# Nanobody design against a Holliday junction resolvase

## The starting design and how it sat

The starting design was a 113-residue nanobody (VHH) modelled against a Holliday junction resolvase, an enzyme that cuts four-way DNA junctions. All structures and binding effects here are model predictions, and experiments might show something different.

Target sequence, possibly one domain of the protein: MKTKYKGYRVERKIKQNLEREGWIVVRAGGSFGKADLVCIKKGVCVFFQVKSTRKDKIYYKGYMGKMLEGFPFYVVVDFGYGDIEVFEPANVLEKGKGENFEEFIRKFC

Starting nanobody, numbered sequentially rather than by an antibody scheme: QVQLQESGGGLVQAGGSLRLSCAASGNTFNIVYMGWYRQAPGKEREFVAAIMILDITGYADSVKGRFTISRDNAKNTVYLQMNSLKPEDTAVYYCASEFGKYWGQGTQVTVSS

The predicted pose of the binder on its target:
């Protein structure tokens, strides 16, 4: 379960950052399997799949749609050392090529 | 555990209207998502409409402008108002909660020409 606890820590960090910016954040558990978080602010709902890596890229094999259940879907990658980036789904998600997470979540304010 | 029960299905003429209901019972305290899906014979189940907390809604392109999802928070019940029905809307309609963790039994909607 140590790997599970590490995943929860990254997910919790992302949830806390969103909540600090006024989002309601709920785990998207159950049979969806496609997203980790549902993030809700007045007039906006987005889904996030959360990933973390010590490497410069992730070969992403999850849900590839830009929309999930009628709402936008993104992949959030924590590359470590404060570098959290937002991507549209793609086969390869490279460090430095995403959008800065804090800027991303603030633009929906 | 959450139990879902759909109602309101039936036979309706093309151009007509029908309202589906989905009542949730059991441990409903933290339900964030309620959605409608449908499955026609020989096809895969497809998303129709969803409602989140704060009444944020989403719709499949094929039903936008014709279907409206709503919720009665006091009754833990979600409604799907289906207007301007087409034969292509014929399907078994399923209610789901918690992003597909819980499903109802389905209710048949048949739209005749």
């Amino acid at each position: 379960m140590k790997t599970k606890y590490k995943g929860y820590r990254v997910e919790r960090k992302i949830k806390q950052n969103l909540e600090r910016e006024g989002w309601i954040v709920v785990r998207a558990g159950g049979s969806f399997g496609k997203a980790d978080l549902v993030c809700i602010k007045k007039g906006v709902c987005v889904f996030f799949q959360v990933k973390s890596t010590r490497k410069d890229k992730i070969y992403y094999k999850g849900y590839m749609g830009k929309m999930l259940e009628g709402f936008p879907f993104y992949v959030v990658v924590d590359f470590g050392y404060g570098d959290i980036e937002v991507f549209e789904p793609a086969n390869v998600l490279e460090k430095g090529k995403g959008e800065n997470f804090e800027e991303f979540i603030r633009k929906f304010c | 555990q959450v139990q879902l029960q759909e109602s309101g299905g039936g036979l309706v003429q093309a151009g007509g209207s029908l309202r589906l209901s989905c009542a949730a019972s059991g441990n409903t305290f933290n339900i964030v998502y309620m959605g409608w899906y449908r499955q026609a014979p020989g096809k895969e189940r497809e998303f129709v409409a969803a409602i989140m907390i704060l009444d944020i809604t989403g719709y499949a392109d094929s039903v936008k402008g014709r279907f409206t999802i709503s919720r009665d928070n006091a009754k833990n019940t979600v409604y799907l108002q289906m207007n301007s029905l087409k034969p292509e809307d014929t399907a078994v309609y399923y209610c789901a909660s918690e992003f597909g963790k819980y499903w109802g039994q389905g209710t048949q909607v048949t739209v005749s020409s």

The binder's CDR2 lay across a largely hydrophobic patch of target strands and adjoining loops. Its M52 rested on target C45, F47 and F71, its I53 and L54 on I24 and I40, and its I56 on G43, V44, C45 and F71. In CDR3, F99 met target F32, V38 and F47, while the backbone of G100 hydrogen-bonded to target S31.

In CDR1, V32 lay against target V26 and Y33 against target F32 and E69. Both Y33 and the framework residue Y37 hydrogen-bonded to E69, and the binder's own F47 covered target E69 and G70. Each mutant was made from the current lead, meaning the best design up to that point, and compared with it.

## CDR2 at the target's K41–C45 turn

Variant I56V behaved as an improved binder in the predictions. Valine keeps isoleucine's branched, nonpolar shape with one carbon fewer, and it made the same contacts with target G43, V44, C45 and F71. Nearby, binder L54 gained a contact with target K41. The shorter side chain may have let CDR2 settle more comfortably against the turn. I56V was carried forward as the current lead.

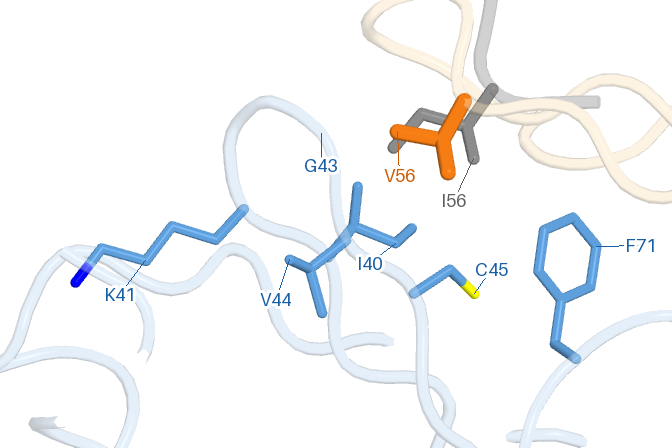
The I56V replacement, with the old side chain in gray, the new one in orange, and target residues including G43, V44, C45 and F71 in blue. Throughout, dashed lines are the polar contacts of just the one model drawn; the text goes by what most predictions agree on, which may be fewer bonds.

V56Y produced looser predicted binding than the current lead. Tyrosine kept the contacts with target G43, V44 and C45, exchanged F71 for I40, and hydrogen-bonded to the backbone of K41 and G43. Elsewhere, however, binder Y37 lost its packing against target E69, binder F47 left G70, and binder L54 left I24. The ring probably shifted the binder enough to cost more than the new bonds returned. Valine was retained.

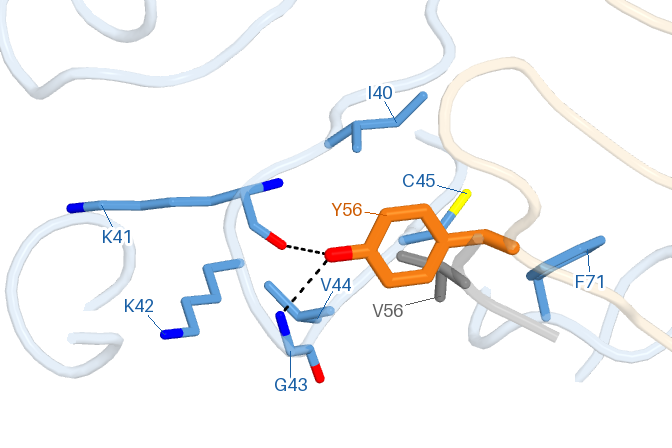
V56Y beside target I40, K41, G43, V44 and C45.

## CDR3 at the target's S31–F32 loop

G100F may render the binder less potent at binding the target, according to the model. In the current lead G100 had no persistent target contact, whereas the phenylalanine lay against target F32. That aromatic pairing does not explain the loss. One possibility is that CDR3 relied on the backbone freedom of glycine, which stayed in the lead.

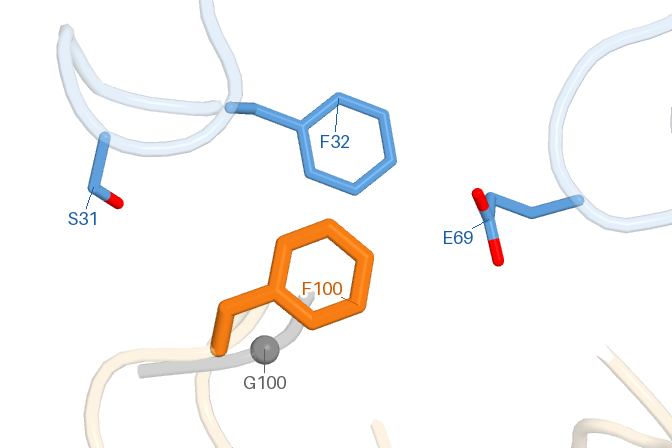
G100F with target S31, F32 and E69.

Following F99L, the complex was predicted to be about equally stable. Phenylalanine had reached target F32, V38 and F47, while leucine kept only F32. Giving up V38 and F47 had little apparent cost, which suggests that a sizeable nonpolar side chain could serve here without being aromatic. With no clear gain, F99 was kept.

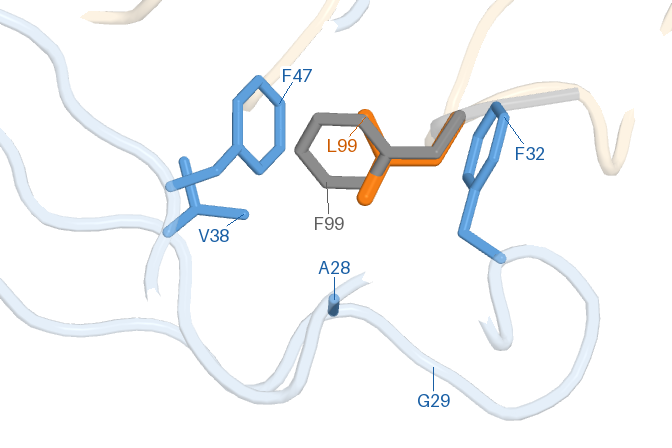
F99L near target F32, V38 and F47.

## CDR2 and its flank, from target I24 to F71

Variant Y59R was predicted to bind about as well as the current lead. Binder Y59 only grazed target G70, and arginine did the same. Trading an aromatic ring for a positive charge probably mattered little because neither had a close partner on the target. The replacement was not adopted.

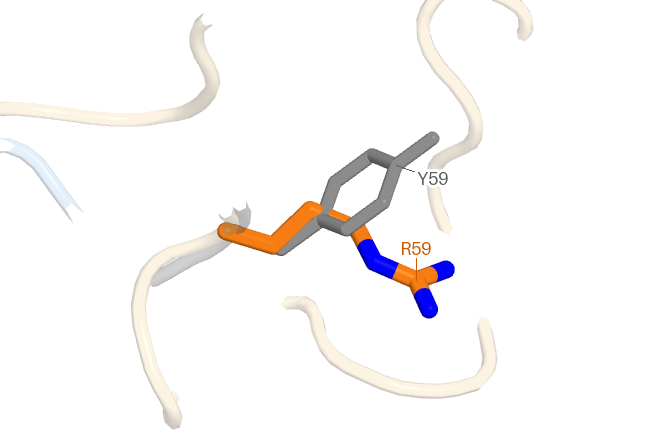
The Y59R replacement, with no target residue close enough to be drawn.

L54G, set against the current lead, gave looser computed binding. Leucine had covered target I24, I40 and K41, and glycine made no lasting contact. Two isoleucines and the aliphatic stem of a lysine make a natural seat for a nonpolar side chain, so leaving it empty probably caused the loss. Added loop flexibility may also have contributed. L54 stayed.

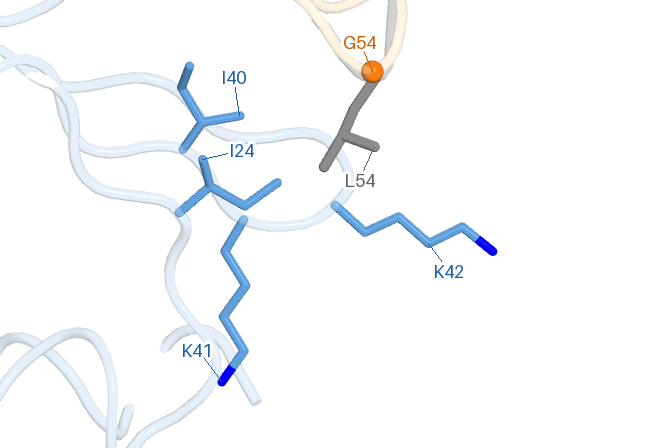
L54G with target I24, I40, K41 and K42.

M52V was predicted to make the binder more potent at binding the target. In the current lead, methionine had stretched across target V38, C45, F47 and F71. Valine kept C45 and F71, released V38 and F47, and picked up I40. A compact, branched side chain may fit this hydrophobic spot with less strain and less loss of freedom than a long, flexible one. M52V joined I56V in the current lead.

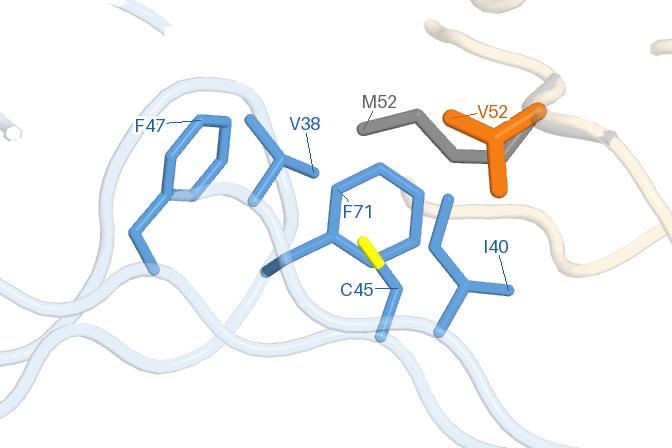
M52V among target V38, I40, C45, F47 and F71.

After T57F, the modelled complex was far less stable. Binder T57 only brushed target F71, and phenylalanine made no closer contact, so the contacts do not account for the size of the drop. Threonine favors extended backbone, and it may have helped hold CDR2 in shape next to V56. It was retained.

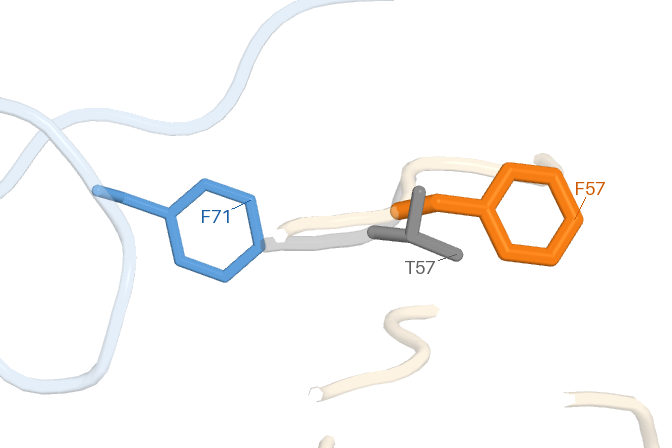
T57F near target F71.

## CDR1 and target E69

Variant F29A behaved in the model as a binder equivalent to the current lead. Neither phenylalanine nor alanine at binder position 29 held a consistent contact with the target, which fits the lack of change. The result says little about whether the ring mattered to the nanobody's own folding. F29 remained.

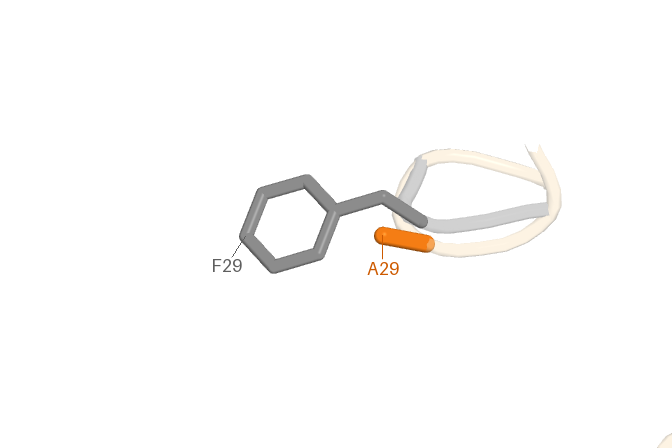
The F29A replacement, with no target residue near enough to show.

Y33F produced predicted binding equivalent to that of the current lead. By this stage binder Y33 simply lay against target E69, without the hydrogen bond seen in the starting design, and phenylalanine did likewise. The hydroxyl therefore seemed dispensable so long as a ring still met the glutamate. The lead kept its tyrosine.

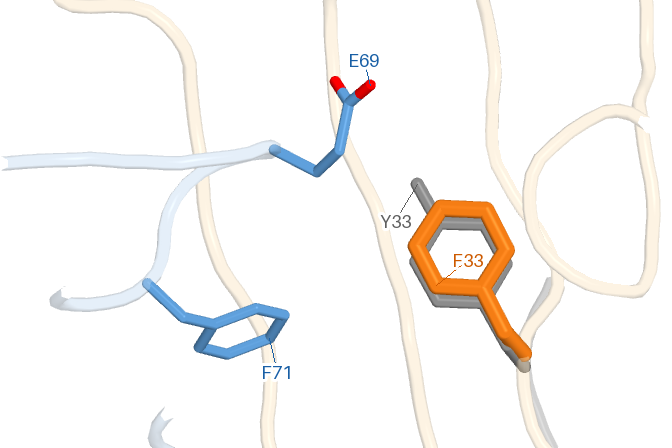
Y33F beside target E69 and F71.

## CDR2 against target G43, V44 and C45

The model indicated that V56F may leave the binder far less potent at binding the target. Phenylalanine kept valine's contacts with target G43, V44 and C45 and added I40 and F71, while binder W103 gained a contact with target F32. Yet the same packing disappeared as with V56Y: binder Y37 against E69, binder F47 against G70, and binder L54 against I24.

This repeated pattern suggests that an aromatic ring at position 56 pushed the binder out of its preferred seating. Tyrosine's hydrogen bonds may have softened the penalty, although the two mutants were made from different leads. V56 stayed.

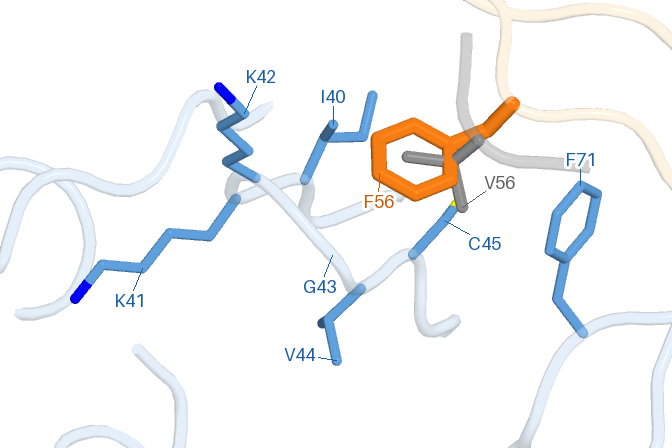
V56F against target I40, G43, V44, C45 and F71.

## The CDR3 contact patch and the CDR2 flank

Following F99N, the predicted complex was far less stable. Asparagine kept the contact with target F32 and lost V38 and F47, while the residue formed hydrogen bonds to target S31, including one between the two backbones. Leucine had given up the same nonpolar contacts without penalty, so their loss alone cannot be the explanation. More likely, a polar amide was poorly suited to this hydrophobic patch, and the new bonds did not compensate. F99 was kept.

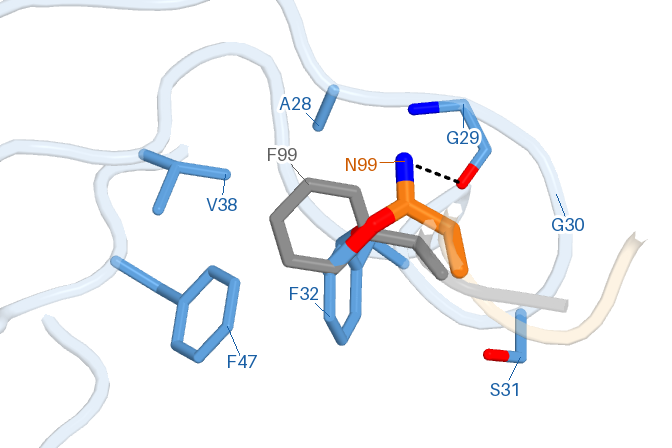
F99N with target S31, F32, V38 and F47.

Variant Y59T came out as roughly equivalent to the current lead in predicted binding. The faint contact between binder Y59 and target G70 disappeared, and binder F99 also lost its contact with target F32, with no evident net cost. Together with Y59R, this suggested that position 59 tolerated quite different side chains. The lead did not change.

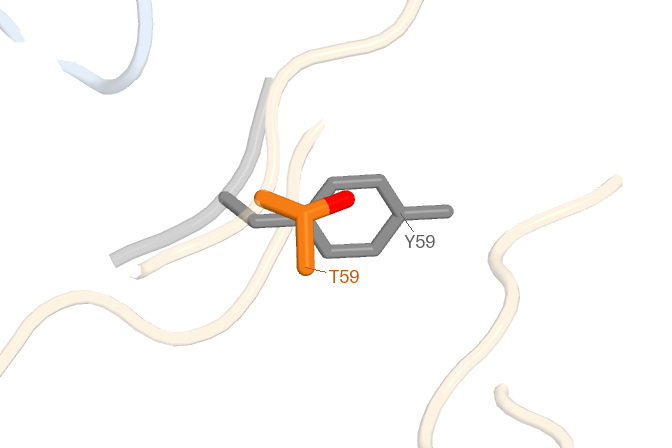
The Y59T replacement, with no target residue within drawing distance.

F99S gave looser modelled binding than the current lead. Like asparagine, serine kept target F32, lost V38 and F47, and made backbone hydrogen bonds with S31. It also bonded to the backbone of target G29, and binder Y33 gained a contact with target F32. These additions may explain why the drop was smaller than with F99N. Both polar replacements nevertheless fell short where leucine had not, pointing to a preference for nonpolar bulk. F99S was dropped.

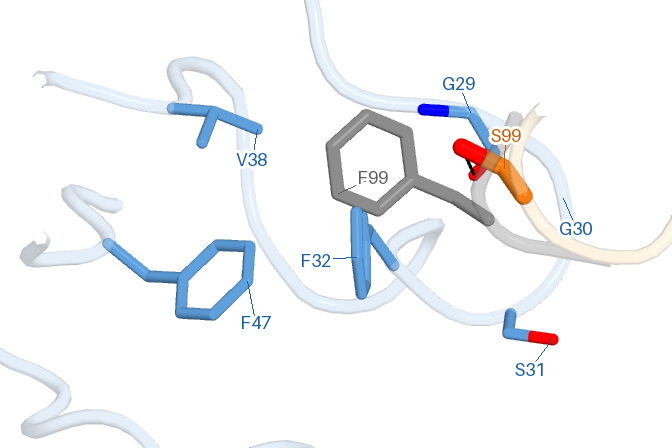
F99S with target G29, S31, F32, V38 and F47.

## CDR2 facing target C45 and F71

G58F was predicted to render the binder far less potent at binding the target. Binder G58 had sat just within reach of target G70 and F71. With phenylalanine, the model could not place the binder reliably, so there were no new contacts to interpret. The glycine may have allowed a close approach to the target loop that a large ring obstructed. It stayed in the lead.

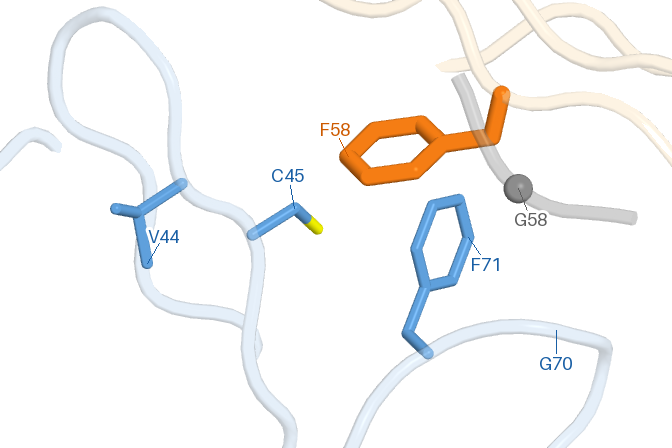
G58F near target V44, C45, G70 and F71.

With V52F, the complex was computed to be far less stable. Valine had nestled against target I40, C45 and F71, whereas the phenylalanine mutant had no dependable binding arrangement. Since flexible methionine had been accommodated and smaller valine was favored, the site probably lacked room for a broad, rigid ring. V52 was retained.

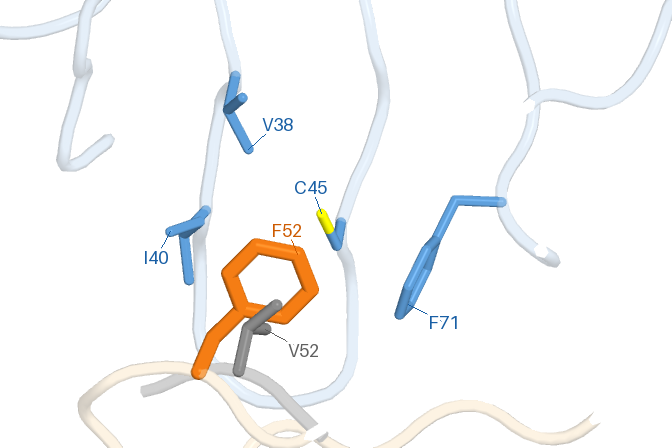
V52F with target V38, I40, C45 and F71.

## CDR3 and CDR1 near target S31 and E69

Variant K101T behaved as a binder on a par with the current lead in the predictions. Both lysine and threonine at binder position 101 made only glancing contact with target S31. Neither the positive charge nor the length of lysine appeared to contribute much, and the replacement was not carried forward.

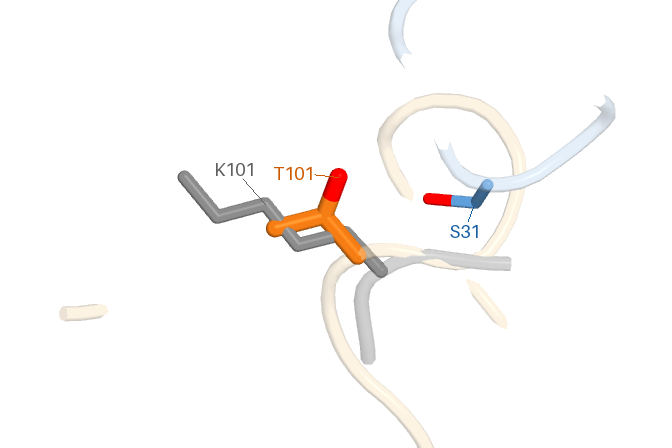
K101T near target S31.

Y33T produced far looser predicted binding than the current lead. Tyrosine had lain against target E69, but threonine had no sustained target contact. A new backbone hydrogen bond from binder F99 to target S31 did not make up the difference. Read alongside Y33F, this suggests that the ring's size and reach were what counted, since a hydroxyl on a short side chain was no substitute. Y33 stayed.

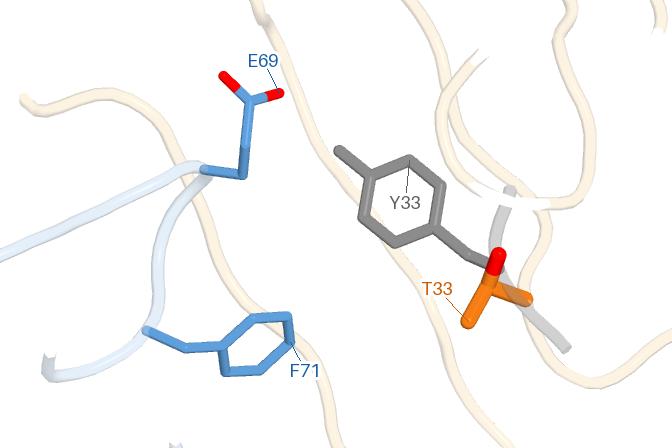
Y33T beside target E69 and F71.

## The resulting complex

The best design overall carried I56V and M52V. It was predicted to bind far better than the starting design, with moderate confidence in the modelled interface.

Final nanobody: QVQLQESGGGLVQAGGSLRLSCAASGNTFNIVYMGWYRQAPGKEREFVAAIVILDVTGYADSVKGRFTISRDNAKNTVYLQMNSLKPEDTAVYYCASEFGKYWGQGTQVTVSS

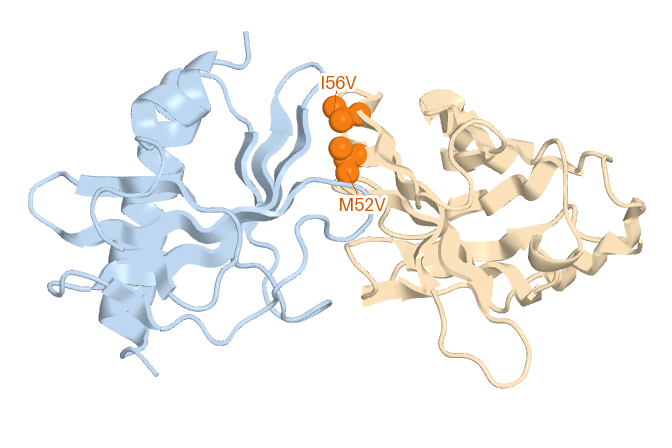
The whole final complex, with the target in pale blue, the binder in pale orange, and the side chains that differ from the start as orange spheres.

## What the target wants from a binder

The predictions favored a close, nonpolar fit from CDR2. Valine was preferred at binder position 52, against target I40, C45 and F71, and at position 56, against G43, V44 and C45. Leucine at 54 was favored over glycine for covering target I24, I40 and K41. Position 99 called for a sizeable hydrophobic side chain near target F32, either phenylalanine or leucine, and position 33 for an aromatic ring against target E69.

Binder V32, Y37, F47 and I53 also formed part of the final interface, with Y37 hydrogen-bonding to target E69, but they were never replaced and their preferences remain unknown. Binder positions 29, 59 and 101 tolerated the replacements tried.

The predictions argued against aromatic rings at binder positions 52, 56, 57, 58 and 100, against asparagine or serine at 99, and against shrinking 54 to glycine or 33 to threonine. Extra contacts or hydrogen bonds at one position were no guarantee of tighter predicted binding. The model favored compact side chains at 52 and 56 that left the rest of the interface seated.